The starting design is a nanobody that lies across helices and an adjoining loop of its target, a bacterial PIN-family toxin from a toxin-antitoxin system. A structure prediction model generates all structures and binding outcomes here; none is measured.

Target: MPRSAVVDTSVLVSAFLFPNSVPGRVLALADQGVYALHFSPIILEEFSRSLRNPRLIKTYPYTEESVNQWLDDLHKIGSLFLKPLAELDPVCRDPDDDHVIAAALAVEADTIVTGDKDLLVLAQYQQIRILTARDFLDEIE

Starting design: QVQLQESGGGLVQAGGSLRLSCAASGSSIEDAVVGWYRQAPGKQREFVAISWGRRTIYAGSVKGRFTISRDNAKNTVYLQMNSLEPEDTAVYYCNVVSDRKLYWGQGTQVTVSA

A model of the two together, with the target as the first chain:
Amino acid sequence: MPRSAVVDTSVLVSAFLFPNSVPGRVLALADQGVYALHFSPIILEEFSRSLRNPRLIKTYPYTEESVNQWLDDLHKIGSLFLKPLAELDPVCRDPDDDHVIAAALAVEADTIVTGDKDLLVLAQYQQIRILTARDFLDEIE
Amino acid sequence: QVQLQESGGGLVQAGGSLRLSCAASGSSIEDAVVGWYRQAPGKQREFVAISWGRRTIYAGSVKGRFTISRDNAKNTVYLQMNSLEPEDTAVYYCNVVSDRKLYWGQGTQVTVSA
């Protein structure tokens, strides 16, 4: 069975801002069908809200139209989890990260791909491995 | 904290139409992910429609008949349901995702008679 992953917002933002980066390459492999990429509605909301952060808008030359187009493209390369998400007991040192684990459990992903140290410190949750984009890329390329 | 209040459900004959409303308070829905789900008796809650940015996705069984929309000035999400069938009978739930949190409405009953 192909690998399956939930990619968190930090990796999505990096892929959007830097398409030729390691995060950008991870997303490109999903588009090629190398692994199954999943999103939750929470990850989509967080990504959209992050790109409306004034610091990013001031620093990088992107527009609302480019964000909308990229969100459209995400739908083409990955699957949005549409079933109701179950509540999860607290897991992470930062509870704002628990939704990523909840999403991975719901879609039965084998991997979470993240740059977030609060997630990475767990290394694994149940059968779900938690990897950097570089480590994941090294496993699937 | 977001609170959701649904309205517009009721009894309608097959082929008829209803418009469901979901009034949100406590936060703006403009940048939110919004959706509608439904639960028929004895079944699991299932996806109907979801909207974010300019994208919408519909369940295959309702595509072409149902339309999700929002009115940011009224902070309200809508579901226009046309060409209703008895199989559309369910409690319909509004769902809003804002600031990494999921919010659900109380549900509104839609009953479609043959």
């Amino acid at each position: 069975m192909p690998r399956s992953a939930v990619v968190d917002t930090s990796v999505l933002v990096s892929a959007f801002l830097f398409p030729n980066s390691v995060p950008g390459r991870v997303l490109a492999l999903a588009d090629q069908g190398v692994y199954a990429l999943h999103f939750s509605p929470i990850i989509l909301e967080e990504f959209s809200r992050s790109l409306r952060n004034p610091r990013l808008i001031k620093t990088y030359p992107y527009t609302e139209e480019s964000v909308n187009q990229w969100l459209d493209d995400l739908h083409k390369i990955g699957s949005l989890f549409l079933k109701p998400l179950a509540e999860l007991d607290p897991v992470c040192r930062d509870p704002d990260d628990d939704h990523v684990i909840a999403a991975a459990l719901a879609v039965e992903a084998d991997t979470i791909v993240t740059g977030d140290k609060d997630l990475l410190v767990l290394a694994q949750y149940q059968q779900i491995r938690i990897l950097t984009a570089r480590d994941f890329l090294d496993e699937i390329e | 904290q977001v609170q959701l209040q649904e309205s517009g459900g009721g009894l309608v004959q097959a082929g008829g139409s209803l418009r469901l409303s979901c009034a949100a308070s406590g936060s703006s829905i403009e940048d939110a992910v919004v959706g509608w789900y439904r639960q028929a008796p004895g079944k699991q809650r299932e996806f109907v429609a979801i909207s974010w940015g300019r994208r919408t996705i519909y369940a295959g069984s309702v595509k072409g008949r149902f339309t999700i929309s929002r009115d940011n000035a009224k902070n309200t999400v809508y579901l226009q349901m046309n060409s209703l069938e008895p199989e559309d009978t369910a409690v319909y739930y509004c769902n809003v995702v804002s600031d990494r949190k999921l919010y659900w409405g109380q549900g509104t009953q839609v009953t479609v008679s043959a």

Residues are numbered sequentially along each chain, not by an antibody scheme. The binder's CDR1 meets target E45 and R52, CDR2 reaches from target P41 to the helix bearing E65, D72 and H75, and CDR3 covers target I42, E46 and D96. Framework residues rest on target L82 and P84. Each mutation is made on the best design so far, the incumbent.

## Design 1

Q: Binder D99 forms a salt bridge with target R49, and binder R100 with target E46 and D96. Is it true that D to S at position 99 plus R to H at position 100 would leave binding unaffected?

A: No, predicted binding drops. S99 only grazes the target, and H100 hydrogen-bonds to target E46 but forms no salt bridge. Lost charge pairing is a likely cause, though neither mutation is isolated.

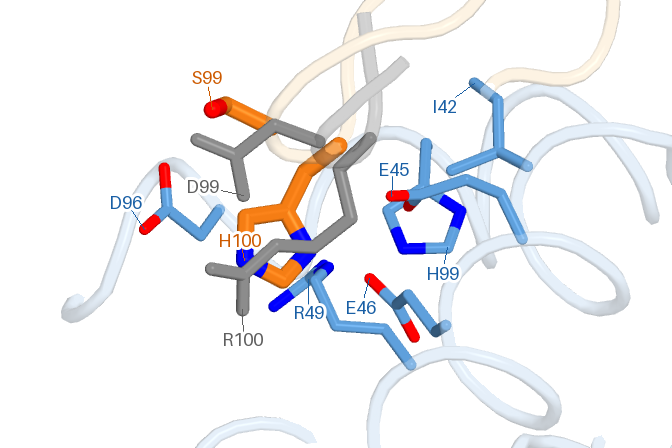
D to S at position 99 and R to H at position 100 (old side chains gray, new orange), with target E45, E46, R49 and D96 in blue. Here and below, any dashes link polar atoms that lie close in one sampled model; some don't hold up in repeat predictions, and the text doesn't count them.

## Design 2

Q: Binder R100 also lies against target I42 and hydrogen-bonds through its backbone to target E45. Does R to P at position 100 improve or worsen binding?

A: It worsens predicted binding greatly, and no reliable pose emerges. Proline has neither a charge nor a backbone NH, so it probably cannot serve this acidic patch.

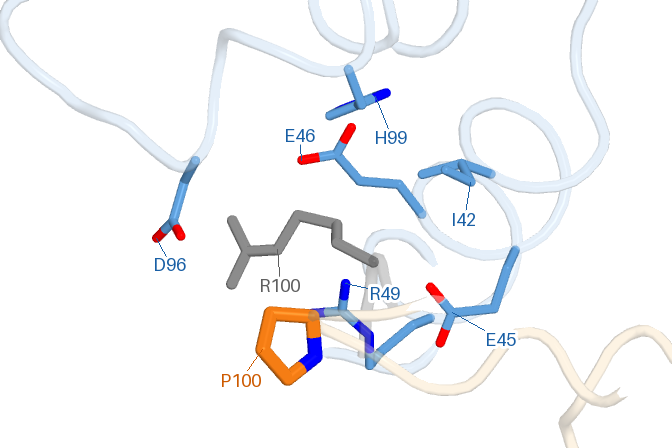
R to P at position 100, overlaid on the earlier pose near target E45, E46 and D96.

## Design 3

Q: Binder W52 rests on target L44, H75 and L80. Does W to R at position 52 make a better or a worse binder?

A: A far worse one in the prediction, with no trustworthy placement. A charged group plausibly suits this largely nonpolar pocket poorly.

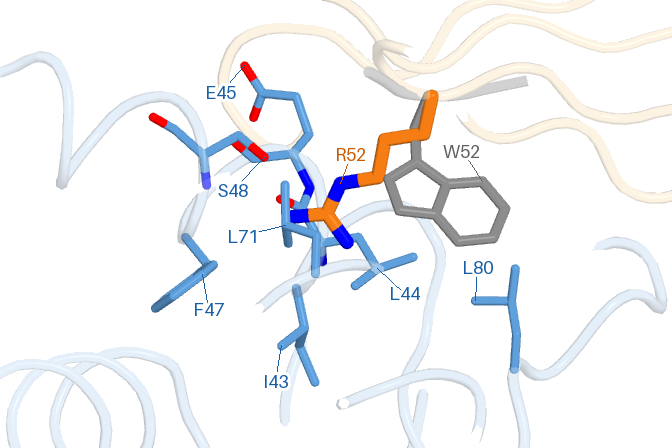
W to R at position 52, overlaid on the earlier pose near target L44, L71 and L80.

## Design 4

Q: Binder R54 pairs with target E65. Judge R to W at position 54: does binding drop?

A: Yes, predicted binding drops steeply, and the model cannot dock the binder with confidence. A bulky neutral ring presumably cannot replace a positive charge beside this acidic helix.

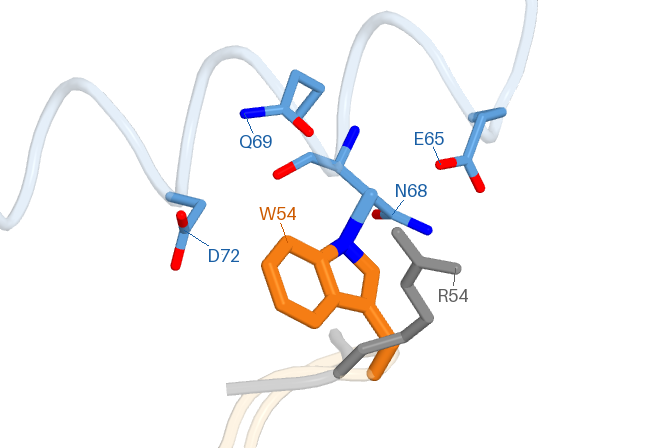
R to W at position 54, with target E65, N68, Q69 and D72.

## Design 5

Q: Binder V33 touches target E45, while binder R55 pairs with target D72 and leans on H75. With V to S at position 33 and R to Y at position 55, how would the binder fare?

A: It is predicted to fare far worse than the incumbent, and its pose is uncertain. Losing either the nonpolar packing or the salt bridge could be responsible.

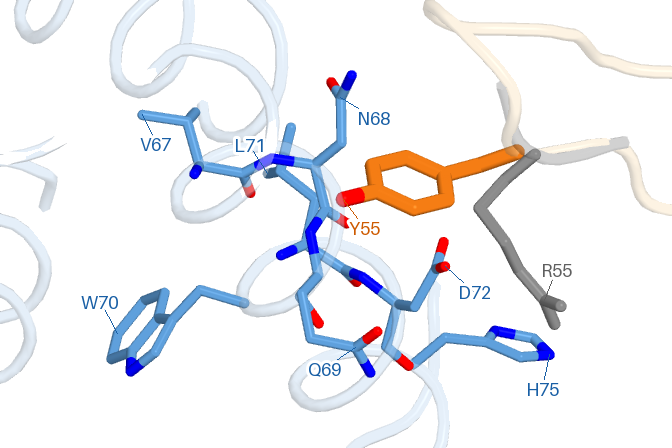
R to Y at position 55, overlaid on the earlier pose near target D72 and H75.

## Design 6

Q: Binder W52 sits against target L44, H75 and L80. Would W to Y at position 52 leave binding unaffected?

A: No, predicted binding rises, and this becomes the incumbent. Y52 still packs against target L44 and H75 and adds a hydrogen bond to H75. An aromatic ring with a polar tip seems to suit a greasy pocket edged by histidine.

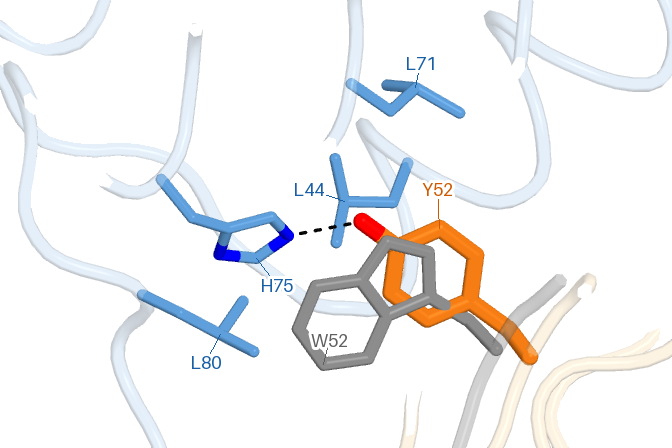
W to Y at position 52, with target L44, L71, H75 and L80.

## Design 7

Q: Binder V33 contacts only target E45. Can you tell whether V to I at position 33 improves or worsens binding?

A: It improves predicted binding and is carried forward. I33 reaches target P41 and L44 as well as E45, so the extra carbon may fill a small gap.

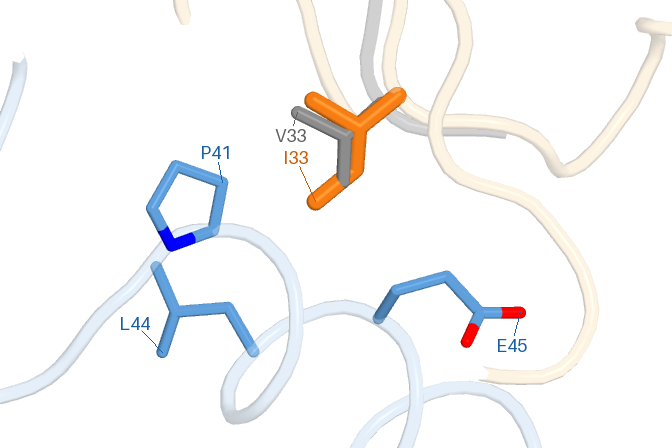
V to I at position 33, with target P41, L44 and E45.

## Design 8

Q: Binder Y52 touches target L44 and H75, and binder V97 covers target P41, I42 and E45. Do Y to L at position 52 and V to I at position 97 make a better or a worse binder?

A: Neither; predicted binding is comparable, so the incumbent stays. L52 gives up target H75 but gains P41 and L80, I97 keeps the same partners, and binder I33 loses target L44. Nonpolar packing may make up for the lost hydrogen bond, although the two mutations could also offset each other.

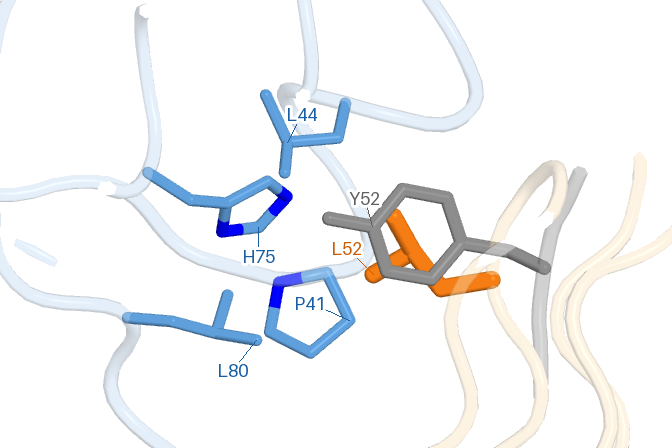
Y to L at position 52, with target P41, L44, H75 and L80.

## Design 9

Q: Binder V97 lies on target P41, I42 and E45. Judge V to A at position 97: does binding drop?

A: Yes, sharply, according to the model. A97 keeps all three partners, and binder Y52 and I57 even gain contacts with target L80 and H75, respectively. The contacts do not explain the loss; perhaps alanine fills the space too loosely.

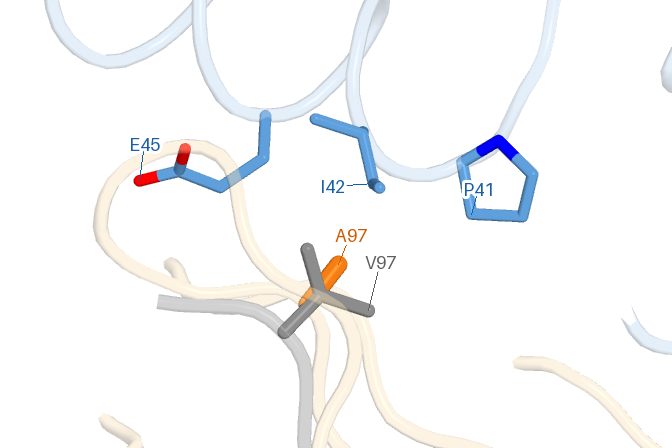
V to A at position 97, with target P41, I42 and E45.

## Design 10

Q: Binder I50 packs against target P41 and L82, and binder L102 against target I42. How would I to N at position 50 with L to F at position 102 fare against the incumbent?

A: Far worse, in the prediction. F102 spreads across target P41, I42 and L85, while N50 merely brushes L80 and L82. A polar amide on a nonpolar patch is a plausible cause, but the phenylalanine may contribute.

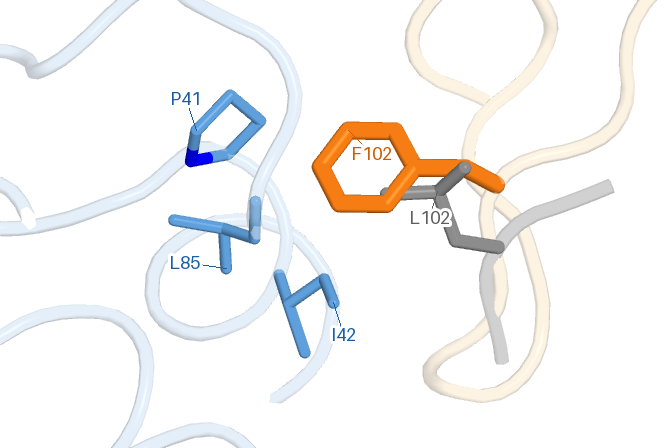
L to F at position 102, with target P41, I42 and L85.

## Design 11

Q: Binder I33 touches target P41, L44 and E45, and binder Y52 touches target L44 and H75. Would I to L at position 33 and Y to N at position 52 leave binding unaffected?

A: No, predicted binding falls steeply, with no dependable pose. Asparagine may be too small and polar for the pocket, or leucine's different branching may fit badly.

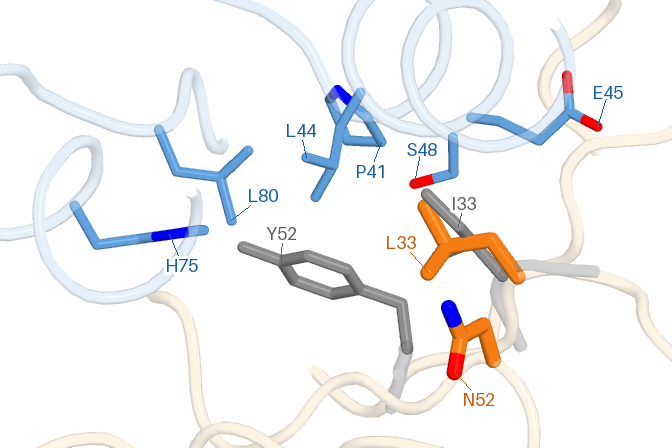
I to L at position 33 and Y to N at position 52, with target P41, L44, E45 and H75.

## Design 12

Q: Binder D31 forms a salt bridge with target R52, and binder L102 touches target I42. Do D to R at position 31 and L to Q at position 102 improve or worsen binding?

A: They improve predicted binding, and both enter the incumbent. R31 pairs with target E64 while still lying against the like-charged R52, and Q102 hydrogen-bonds to the backbone of target L85. These new bonds may outweigh the repulsion, but neither mutation can be credited alone.

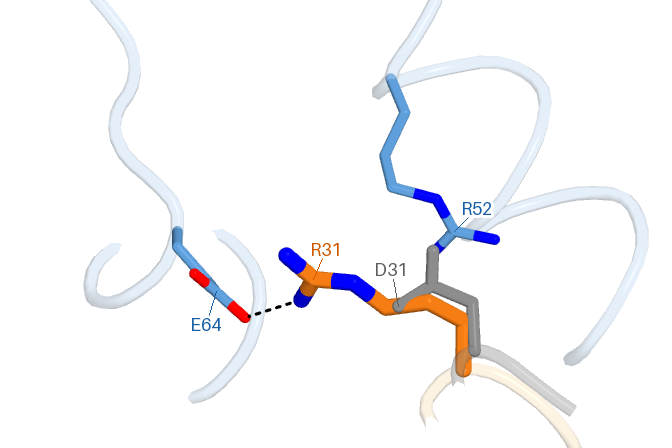
D to R at position 31, with target R52 and E64.

## Design 13

Q: Binder D99 pairs with target R49 and makes a backbone hydrogen bond to target E45. Does D to N at position 99 give a better or a worse binder?

A: Neither; computed binding stays comparable, and D99 is retained. N99 keeps the backbone bond and hydrogen-bonds to target R49, suggesting that the charge is dispensable.

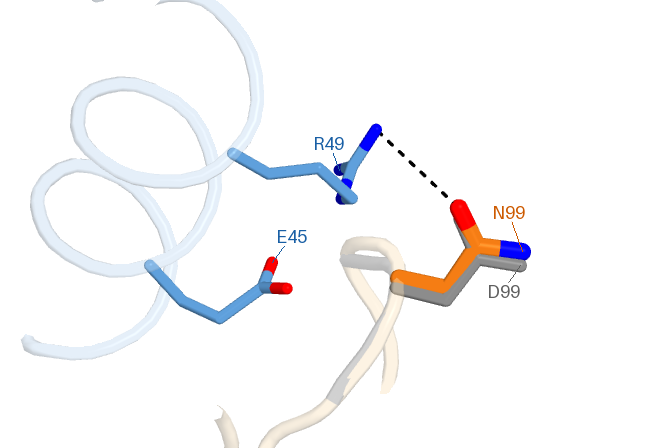
D to N at position 99, with target E45 and R49.

## Design 14

Q: Binder S98 only skims target E45. Judge S to H at position 98: does binding drop?

A: No, predicted binding holds steady, and the incumbent stands. H98 makes equally slight contact, so this side chain probably contributes little.

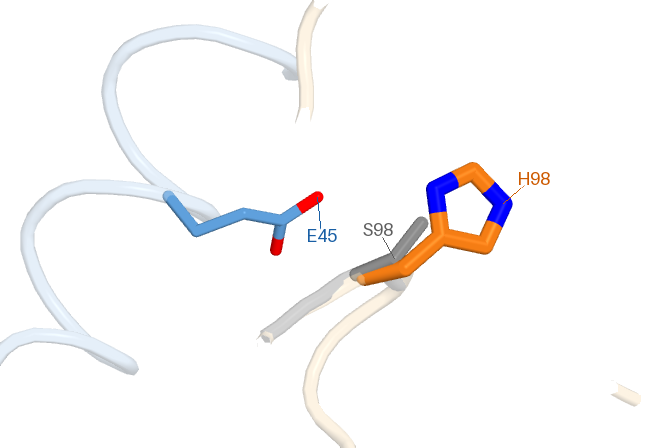
S to H at position 98, with target E45.

## Design 15

Q: Binder I33 contacts target P41, L44 and E45. How would I to V at position 33 fare against the incumbent?

A: It is predicted to be on par, so I33 stays. V33 again touches only target E45. The contacts do not explain why isoleucine helps in design 7 but not here; its advantage may be modest or depend on the mutations added since.

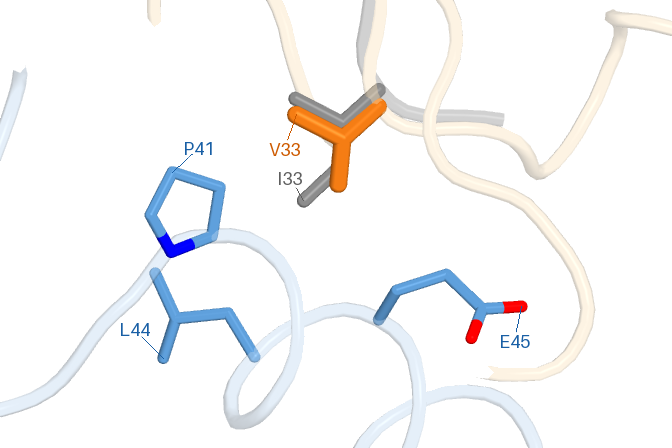
I to V at position 33, with target P41, L44 and E45.

## What the target wants

The best overall is design 12, with a confidently modelled interface and predicted binding far better than the start. It carries D to R at position 31, V to I at position 33, W to Y at position 52 and L to Q at position 102.

Final design: QVQLQESGGGLVQAGGSLRLSCAASGSSIERAIVGWYRQAPGKQREFVAISYGRRTIYAGSVKGRFTISRDNAKNTVYLQMNSLEPEDTAVYYCNVVSDRKQYWGQGTQVTVSA

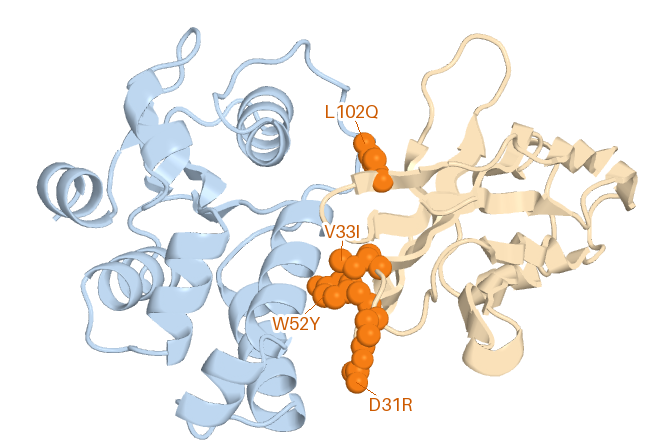
The final complex, with the target pale blue, the binder pale orange and the changed side chains as orange spheres.

The predictions favor a nonpolar core over target P41, I42 and L44: isoleucine or valine at binder position 33, at least valine's bulk at 97, and tyrosine at 52, where it also bonds to target H75. Binder I50 and the framework's Y37, F47, R45 and W104 extend the contact over target L82 and P84.

Around that core, they favor arginines facing acidic residues: binder R54 toward target E65 and D72, R100 toward E46 and D96, and probably R55 toward D72. Binder R31 and Q102 are favored as a pair, position 99 accepts aspartate or asparagine, and 98 accepts serine or histidine.

The predictions argue against arginine at binder position 52, alanine at 97, tryptophan at 54 and proline at 100. Small polar residues at 33, 50 and 52 also look risky, though they appear only alongside other mutations.